Designing a minibinder against a CBS domain-containing protein

A methionine on one of the target's helices sits at the heart of this site, with hydrophobic neighbours on one side and a run of acidic residues on the other. The target is a CBS domain-containing protein, and the binder is a 63-residue minibinder.

Target sequence: MFTIEAIMSTELVTVAPSASLAEARSLLHKHRIHHLPVVNAGNDLVGLITLTDLLAATDSKLRDSDSRIHATDICITEVMVTDVITVDARASLRQAALFIEKHKIGCLPVISNGKLEGIITDTDFVAVAINLLEMLEETEQDDEDLDDDGDDVEYQESA

Starting binder: RKRFIRFIRALAIYILRRKGYEPFGSEYYPDDDDDRRFYLRVYYRNRRGRPRVLNVYIQLRNY

Co-folded model of the target and the binder:
């Protein structure tokens, strides 16, 4: 229950290193994702493209007046992060959360037997926290219903 | 996607049992307008044995 596999995203959208910036941008928008793993033919993770980095690179490269570079002409290997921090699929959720916090990263690719198996993100942990807090608040209300609710009904506070 | 819902269900059951409540069933269904939003209902008995429903609103997020 408390492993990364329990909440990580699987069946990932990925892209080959030979892809263009335009292709990567299209995939990010089509699938409404902010992180695009770059995998080779052997399913080895060779890079990671973030929407933020892609947009920054697009602004820089396409506004250069000395070269008429189109997004179809830019290889994603020019903009991808190659020193990608990853985690083993058997790691605990606590370990993943600490890794995300320590390294100030939004996306943590999950590796099993050398292959990309999934992605876990900081927003996954935020989602867990939101649901946890809501559940705690709702069940606290039920505890309060066991005690006096301020009406004349003969409720007794339990010990 | 179903992994996350399953995880939240398991967490709900854990919390209910920690409070001395008895979970006895659950169901979930998608929102009509947003296929990434789900409503999870966990049925439990409180410490008085009274049946209750824990409602959990789950927003699936992309990476």
């Amino acid at each position: 229950m408390f492993t990364i596999e329990a909440i990580m995203s699987t069946e990932l959208v990925t892209v080959a290193p030979s892809a263009s910036l335009a292709e990567a941008r299209s995939l990010l928008h089509k699938h409404r994702i902010h992180h695009l793993p770059v995998v080779n033919a052997g399913n080895d993770l060779v890079g990671l493209i973030t929407l933020t980095d892609l947009l920054a690179a697009t602004d820089s490269k396409l506004r250069d007046s000395d070269s008429r570079i189109h997004a179809t002409d830019i290889c994603i290997t020019e903009v991808m992060v190659t020193d990608v921090i990853t985690v083993d699929a058997r790691a605990s959720l606590r370990q993943a959360a600490l890794f995300i916090e320590k390294h100030k990263i939004g996306c943590l690719p999950v590796i099993s037997n050398g292959k990309l198996e999934g992605i876990i993100t900081d927003t996954d942990f935020v989602a867990v926290a939101i649901n946890l807090l809501e559940m705690l608040e709702e069940t606290e209300q039920d505890d309060e219903d066991l005690d006096d609710d301020g009406d004349d009904v003969e409720y007794q506070e339990s010990a | 996607r179903k992994r996350f819902i399953r995880f939240i269900r398991a967490l709900a059951i854990y919390i209910l049992r920690r409070k001395g409540y008895e979970p006895f069933g659950s169901e979930y269904y998608p929102d009509d307008d947003d296929d990434r939003r789900f409503y999870l209902r966990v049925y439990y008995r409180n410490r008085r044995g009274r049946p209750r429903v824990l409602n959990v609103y789950i927003q699936l997020r992309n990476y």

At the start, the binder's first helix lies against a surface that includes the target's Phe2, Val128 and Met135. Its strands and loops reach the target's Asp142 and Asp143, and its tail settles near the target's Ile33. All structures here are models, and every effect on binding is judged by computation from the modelled interface, with nothing measured. Each mutant is compared with the baseline, the best design up to that point.

Mutant 1. What does Tyr39→Leu, in the binder's second strand, do? Result: predicted binding is improved. Neither side chain keeps a lasting hold on the target. Elsewhere, the binder's Arg3 gains contact with the target's Ala6 and Ile7, while binder Arg47 leaves target Leu146 and binder Asn62 loses its hydrogen bond to the backbone of target His31. These shifts do not clearly explain the gain, which may arise within the binder's own fold. Leu39 is carried forward.

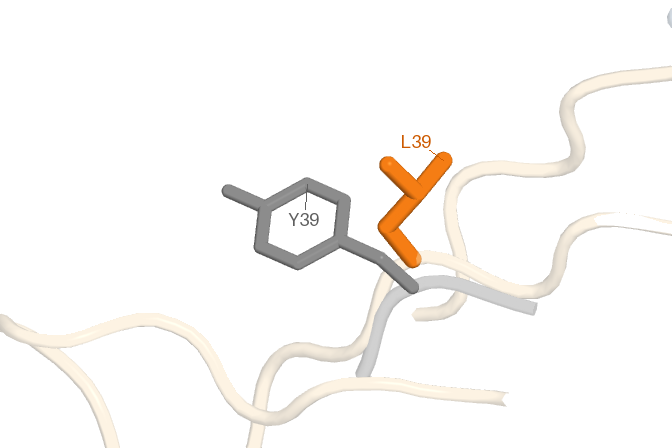
Binder edit Tyr39→Leu, with the old side chain gray and the new one orange; target residues, blue in these close-ups, are too distant to appear here. The close-ups each come from a single predicted structure, whose polar contacts are dashed; the text goes by what most predictions agree on, which may be fewer bonds.

Mutant 2. How does Ala10→Glu, in the binder's first helix, fare? Result: predicted binding is essentially unchanged. Neither the alanine nor the glutamate engages the target consistently, so the added charge seems to find no partner. The binder's Tyr14 picks up the target's Phe2, and binder Arg3 lets go of target Ile7. The baseline stands.

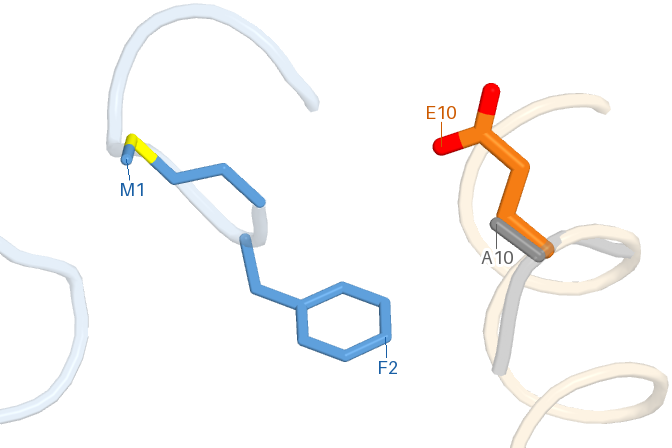
Binder edit Ala10→Glu, shown with the target's Met1 and Phe2.

Mutant 3. What follows from Tyr63→Phe at the binder's C-terminus? Result: the mutant comes out far behind in the prediction. Tyrosine nestles among the target's Ser9, Leu12, Ile33 and Ile119, hydrogen-bonds to the backbone of target Val13, and uses its own backbone to bond with target His34 and His35. Phenylalanine merely grazes the target's Ser9 and Glu11. Since only a hydroxyl is removed, that group probably secures the whole tail through the Val13 bond. Tyr63 stays.

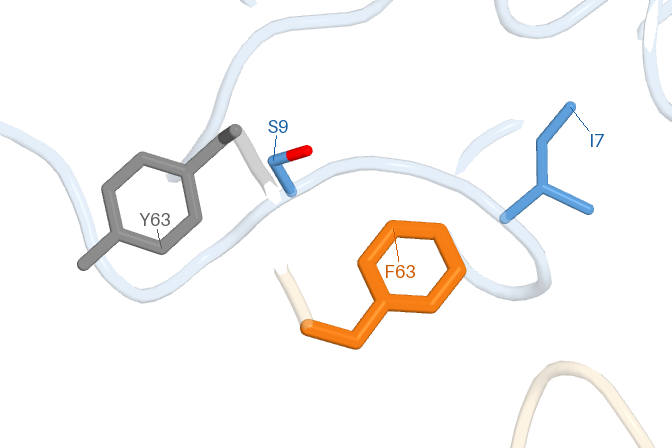
Binder edit Tyr63→Phe near the target's Ile7 and Ser9, with the old binder superimposed on the new pose.

Mutant 4. And Tyr44→Phe, in the binder's second strand? Result: the predicted effect is negative. Both rings only brush the target's Asp142 in this comparison, though the tyrosine hydrogen-bonds to it in the starting design. Losing the option of that bond may be the cost. The binder's Arg3 and Arg61 also lose hydrophobic contacts. The edit is dropped.

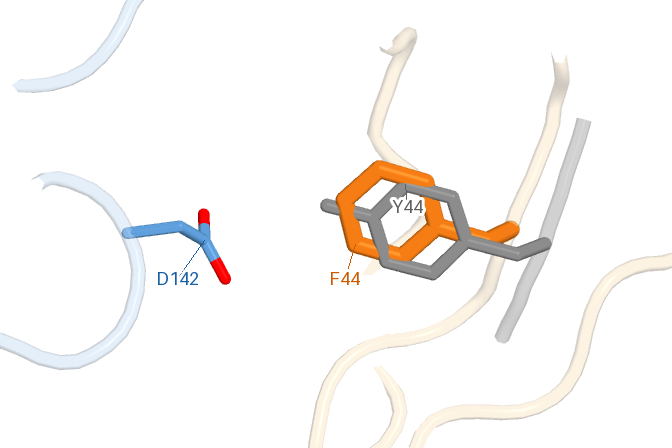
Binder edit Tyr44→Phe beside the target's Asp142.

Mutant 5. What happens with Arg61→Glu, in the binder's tail? Result: predicted binding is reduced. Arginine lies against the target's Thr123 and Ala127, whereas glutamate reaches only Thr123. The shorter side chain covers less surface, and its negative charge may sit poorly near the target's Asp124. Arg61 is retained.

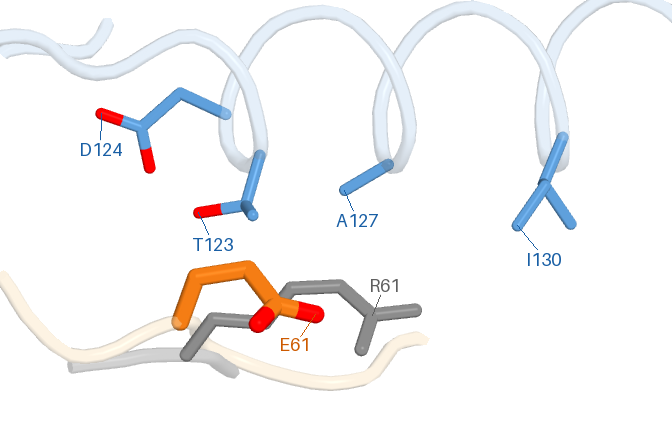
Binder edit Arg61→Glu with the target's Thr123, Asp124, Ala127 and Ile130.

Mutant 6. How do Arg1→Asp, at the binder's N-terminus, and Tyr14→Met, in its first helix, perform together? Result: the pair comes out ahead in the prediction. Neither old residue holds the target consistently. Asp1 now skims the target's Thr10, and Met14 rests against its Phe2. Binder Ile8 also gains target Met135, while binder Arg3 and Phe7 shed some contacts. Flexible methionine may suit the aromatic ring, and aspartate often stabilizes the start of a helix, but the two contributions cannot be separated. Both edits join Leu39 in the baseline.

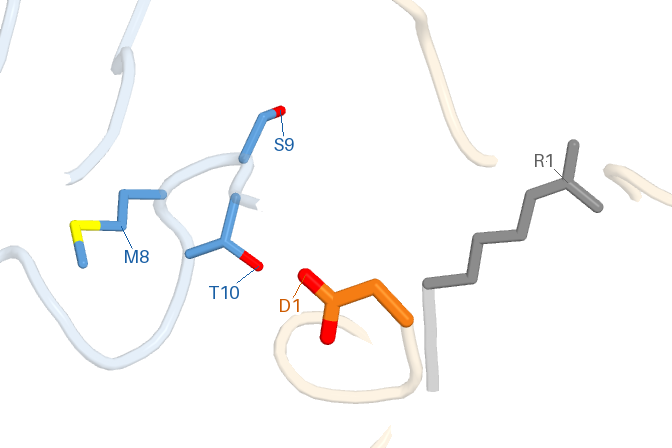
Binder edit Arg1→Asp with the target's Met8, Ser9 and Thr10.

Mutant 7. What about Ala12→Met in the binder's first helix, with Arg52→Gly in its third strand? Result: predicted binding is sharply reduced. Met12 makes fuller contact with the target's Met135 than alanine does, but Gly52 gives up the arginine's salt bridge and side-chain contact with target Asp142. Glycine also tends to loosen strands. That makes position 52 a plausible cause, although neither edit is tested alone. Neither is kept.

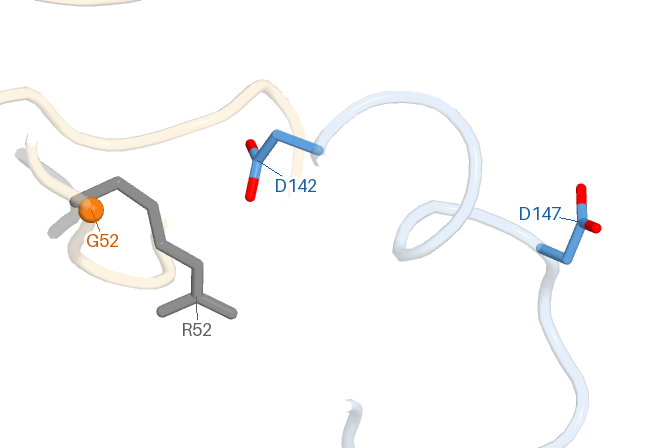
Binder edit Arg52→Gly with the target's Asp142 and Asp147.

Mutant 8. Does Tyr29→His, in the binder's first strand, make a difference? Result: the prediction stays about level. Neither ring has a regular partner on the target, and no contacts change elsewhere, as suits a position outside the interface. The baseline keeps Tyr29.

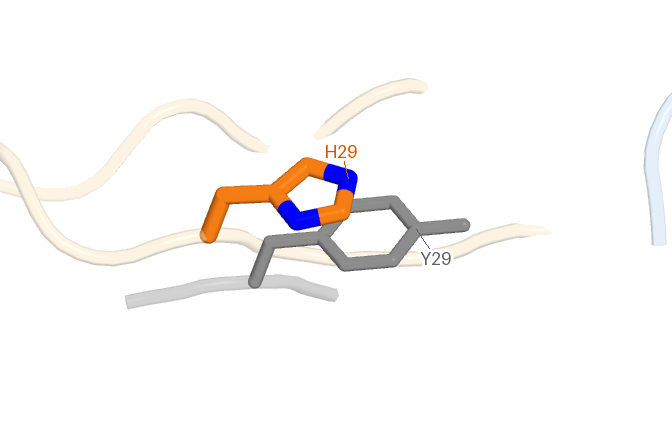
Binder edit Tyr29→His, with no target residue near enough to draw.

Mutant 9. What is the effect of Ile8→Leu, in the binder's first helix? Result: predicted binding hardly moves. Both isomers lie against the target's Asn131 and Met135, suggesting that either shape fills this spot. Binder Ala12 gains target Met135 and binder Phe7 gains target Ala6, while binder Val56 loses target Asn131. Ile8 remains.

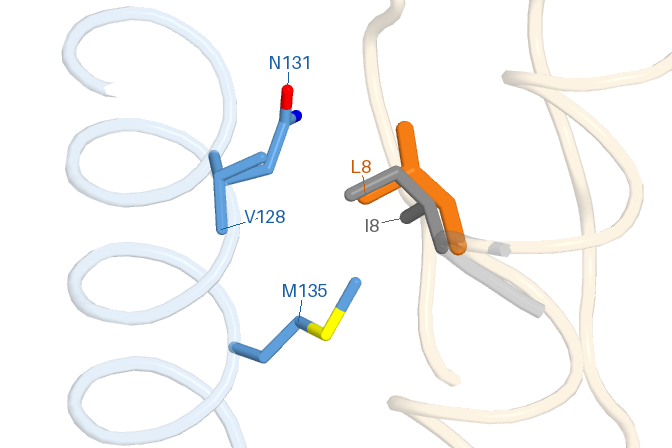
Binder edit Ile8→Leu with the target's Val128, Asn131 and Met135.

Mutant 10. How does Phe7→Met, in the same helix, turn out? Result: the predicted effect is strongly negative. Phenylalanine sits among the target's Phe2, Ile7, Leu93 and Val128. Methionine keeps most of these and adds target Ala6, but misses Leu93. Hydrophobicity alone is apparently not enough, and the pocket seems to need a broad, rigid ring. Phe7 is kept.

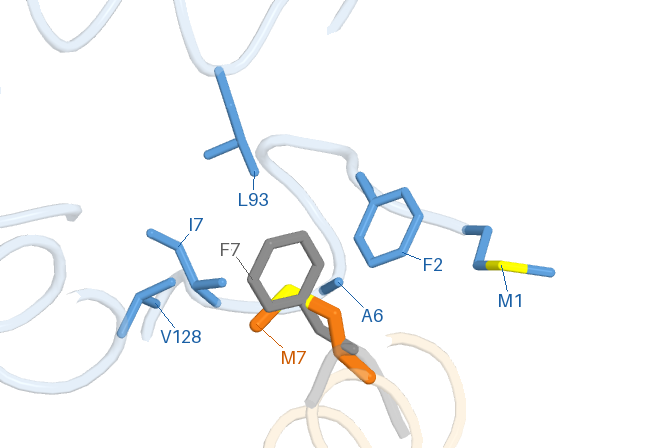
Binder edit Phe7→Met among the target's Met1, Phe2, Ala6, Ile7, Leu93 and Val128.

Mutant 11. What if Lys2→Leu, just before the binder's first helix, accompanies Ile8→Leu? Result: predicted binding is about the same. Position 2 stays clear of the target with either residue, and Leu8 again meets the target's Asn131 and Met135. Since Ile8→Leu is neutral alone, Lys2→Leu appears to add little. Neither is adopted.

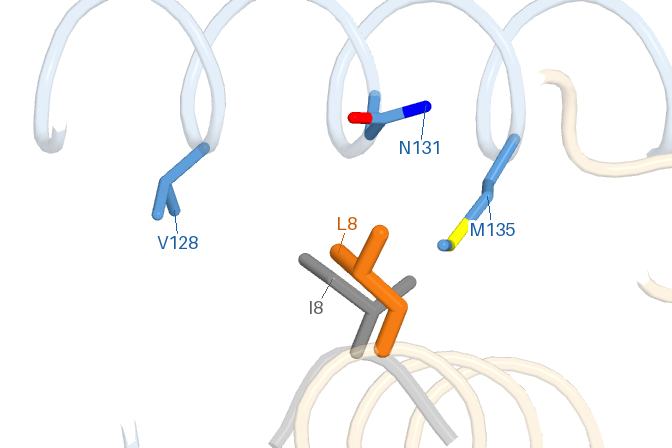
Binder edit Ile8→Leu, from the paired mutant, with the target's Val128, Asn131 and Met135.

Mutant 12. What comes of Phe4→Leu in the binder's first helix, plus Arg52→Trp in its third strand? Result: the mutant falls far behind in the prediction. The binder cannot be placed reliably, so its new contacts are unknown. In the baseline, Phe4 covers the target's Ile7, Ala127 and Val128, and Arg52 pairs with target Asp142. A smaller hydrophobic group, a lost charge, or both could be responsible. The baseline is unaltered.

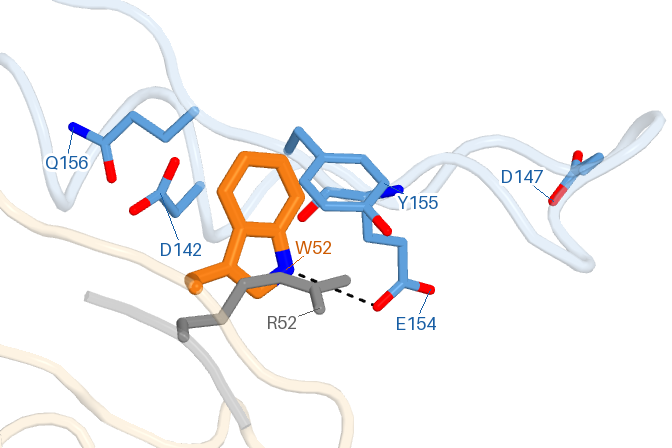
Binder edit Arg52→Trp with the target's Asp142, Asp147, Glu154, Tyr155 and Gln156.

Mutant 13. How do Ala12→Trp and Lys19→Ala, both in the binder's first helix, fare? Result: predicted binding is greatly reduced. The modelled arrangement is too uncertain to read. In the baseline, Ala12 lightly touches the target's Met135, while Lys19 leans on target Thr139 and forms a salt bridge with Asp143. Tryptophan may crowd the target's helix, and alanine cannot supply the charge, but their effects are not separable. Both are discarded.

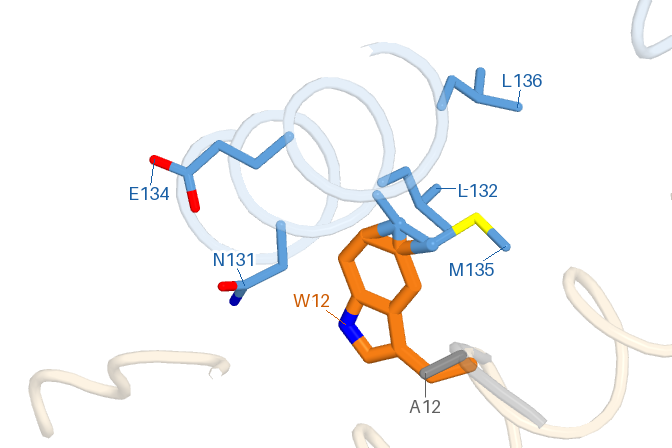
Binder edit Ala12→Trp with the target's Asn131, Leu132, Glu134, Met135 and Leu136.

Mutant 14. What does Phe7→Arg do in the binder's first helix? Result: the predicted effect is large and negative. No dependable binding arrangement emerges. Arginine would bring a charge into the oily pocket formed by the target's Phe2, Ile7, Leu93 and Val128. Together with the methionine mutant, this suggests that both shape and nonpolar character matter here. Phe7 stays in place.

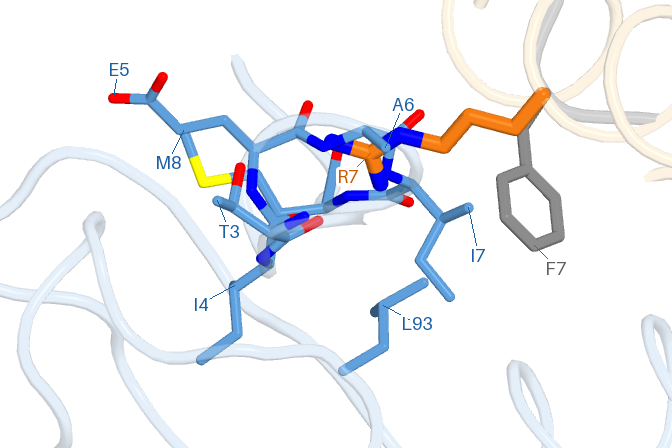
Binder edit Phe7→Arg, overlaid on the earlier design's pose, with the target's Thr3 through Met8 and Leu93.

Mutant 15. What about Tyr44→Ser, in the binder's second strand? Result: it comes out behind in the prediction. In this baseline, tyrosine both touches and hydrogen-bonds to the target's Asp142. Serine does neither, and a new bond from binder Tyr21 to that aspartate does not make up the difference. As phenylalanine also falls short, the position seems to need the hydroxyl and the ring's reach together. Tyr44 is retained.

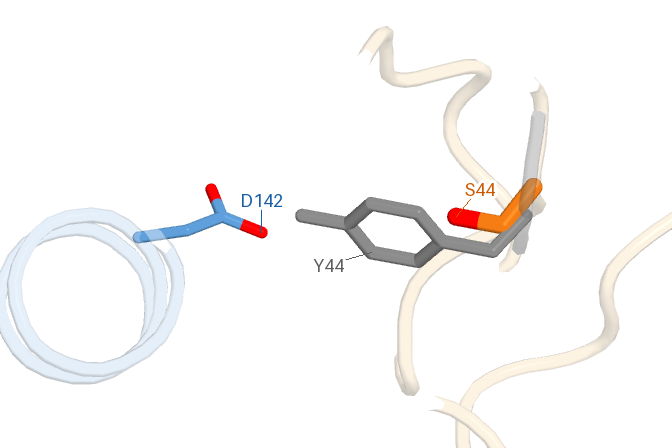
Binder edit Tyr44→Ser beside the target's Asp142.

Mutant 16. What happens when Leu16→Ala, in the binder's first helix, is combined with Arg61→Glu in its tail? Result: predicted binding is much reduced. Ala16 loses the leucine's faint contact with the target's Thr139. Glu61 only skirts the target's Thr123, Asp124 and Ala127, where arginine rests on Ala127. Arg61→Glu is unfavorable alone, and the larger drop hints that Leu16 also matters, perhaps for the binder's fold, though the baselines differ. Neither edit is carried forward.

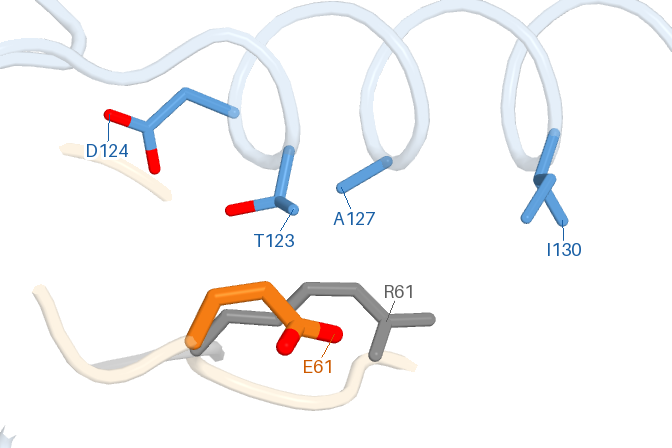
Binder edit Arg61→Glu, from the paired mutant, with the target's Thr123, Asp124, Ala127 and Ile130.

The best design overall is mutant 6, carrying Arg1→Asp, Tyr14→Met and Tyr39→Leu. It comes out ahead of the starting binder in the prediction, and its interface is modelled with confidence.

Final binder: DKRFIRFIRALAIMILRRKGYEPFGSEYYPDDDDDRRFLLRVYYRNRRGRPRVLNVYIQLRNY

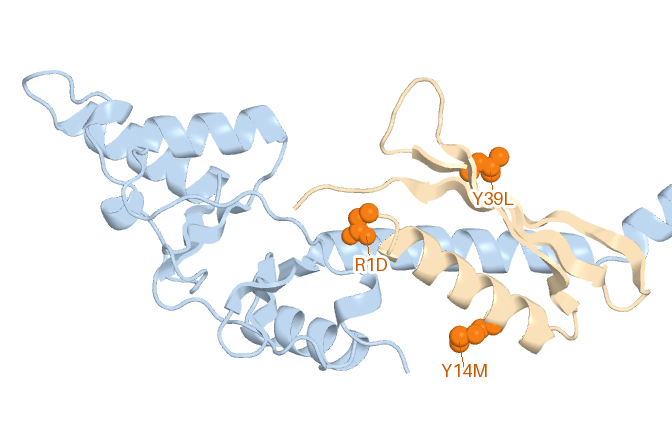
The final complex, with the target pale blue, the binder pale orange and the side chains that differ from the start as orange spheres.

What does this target want from a binder? The predictions favor a hydrophobic helix face, with phenylalanine at binder position 7 filling the pocket by the target's Leu93 and Val128. The binder's Phe4, Leu11, Met14 and Ile15 extend that face, though none is tested alone, and position 8 accepts isoleucine or leucine against target Met135. In the binder's tail, the predictions favor tyrosine at 63, bonded to the target's backbone, and arginine over glutamate at 61. Facing the target's Asp142 and Asp143, they favor the binder's Tyr44 and, on the weaker evidence of paired edits, the positive charges of Lys19 and Arg52. Away from the interface, leucine is preferred to tyrosine at binder position 39, while positions 2, 10 and 29 tolerate the changes tried. The changes to avoid are removing the hydroxyl at 44 or 63, shortening 44, replacing the ring at 7 with a flexible or charged chain, and putting an acid at 61. Enlarging Ala12 while removing one of those positive charges is also predicted to be costly.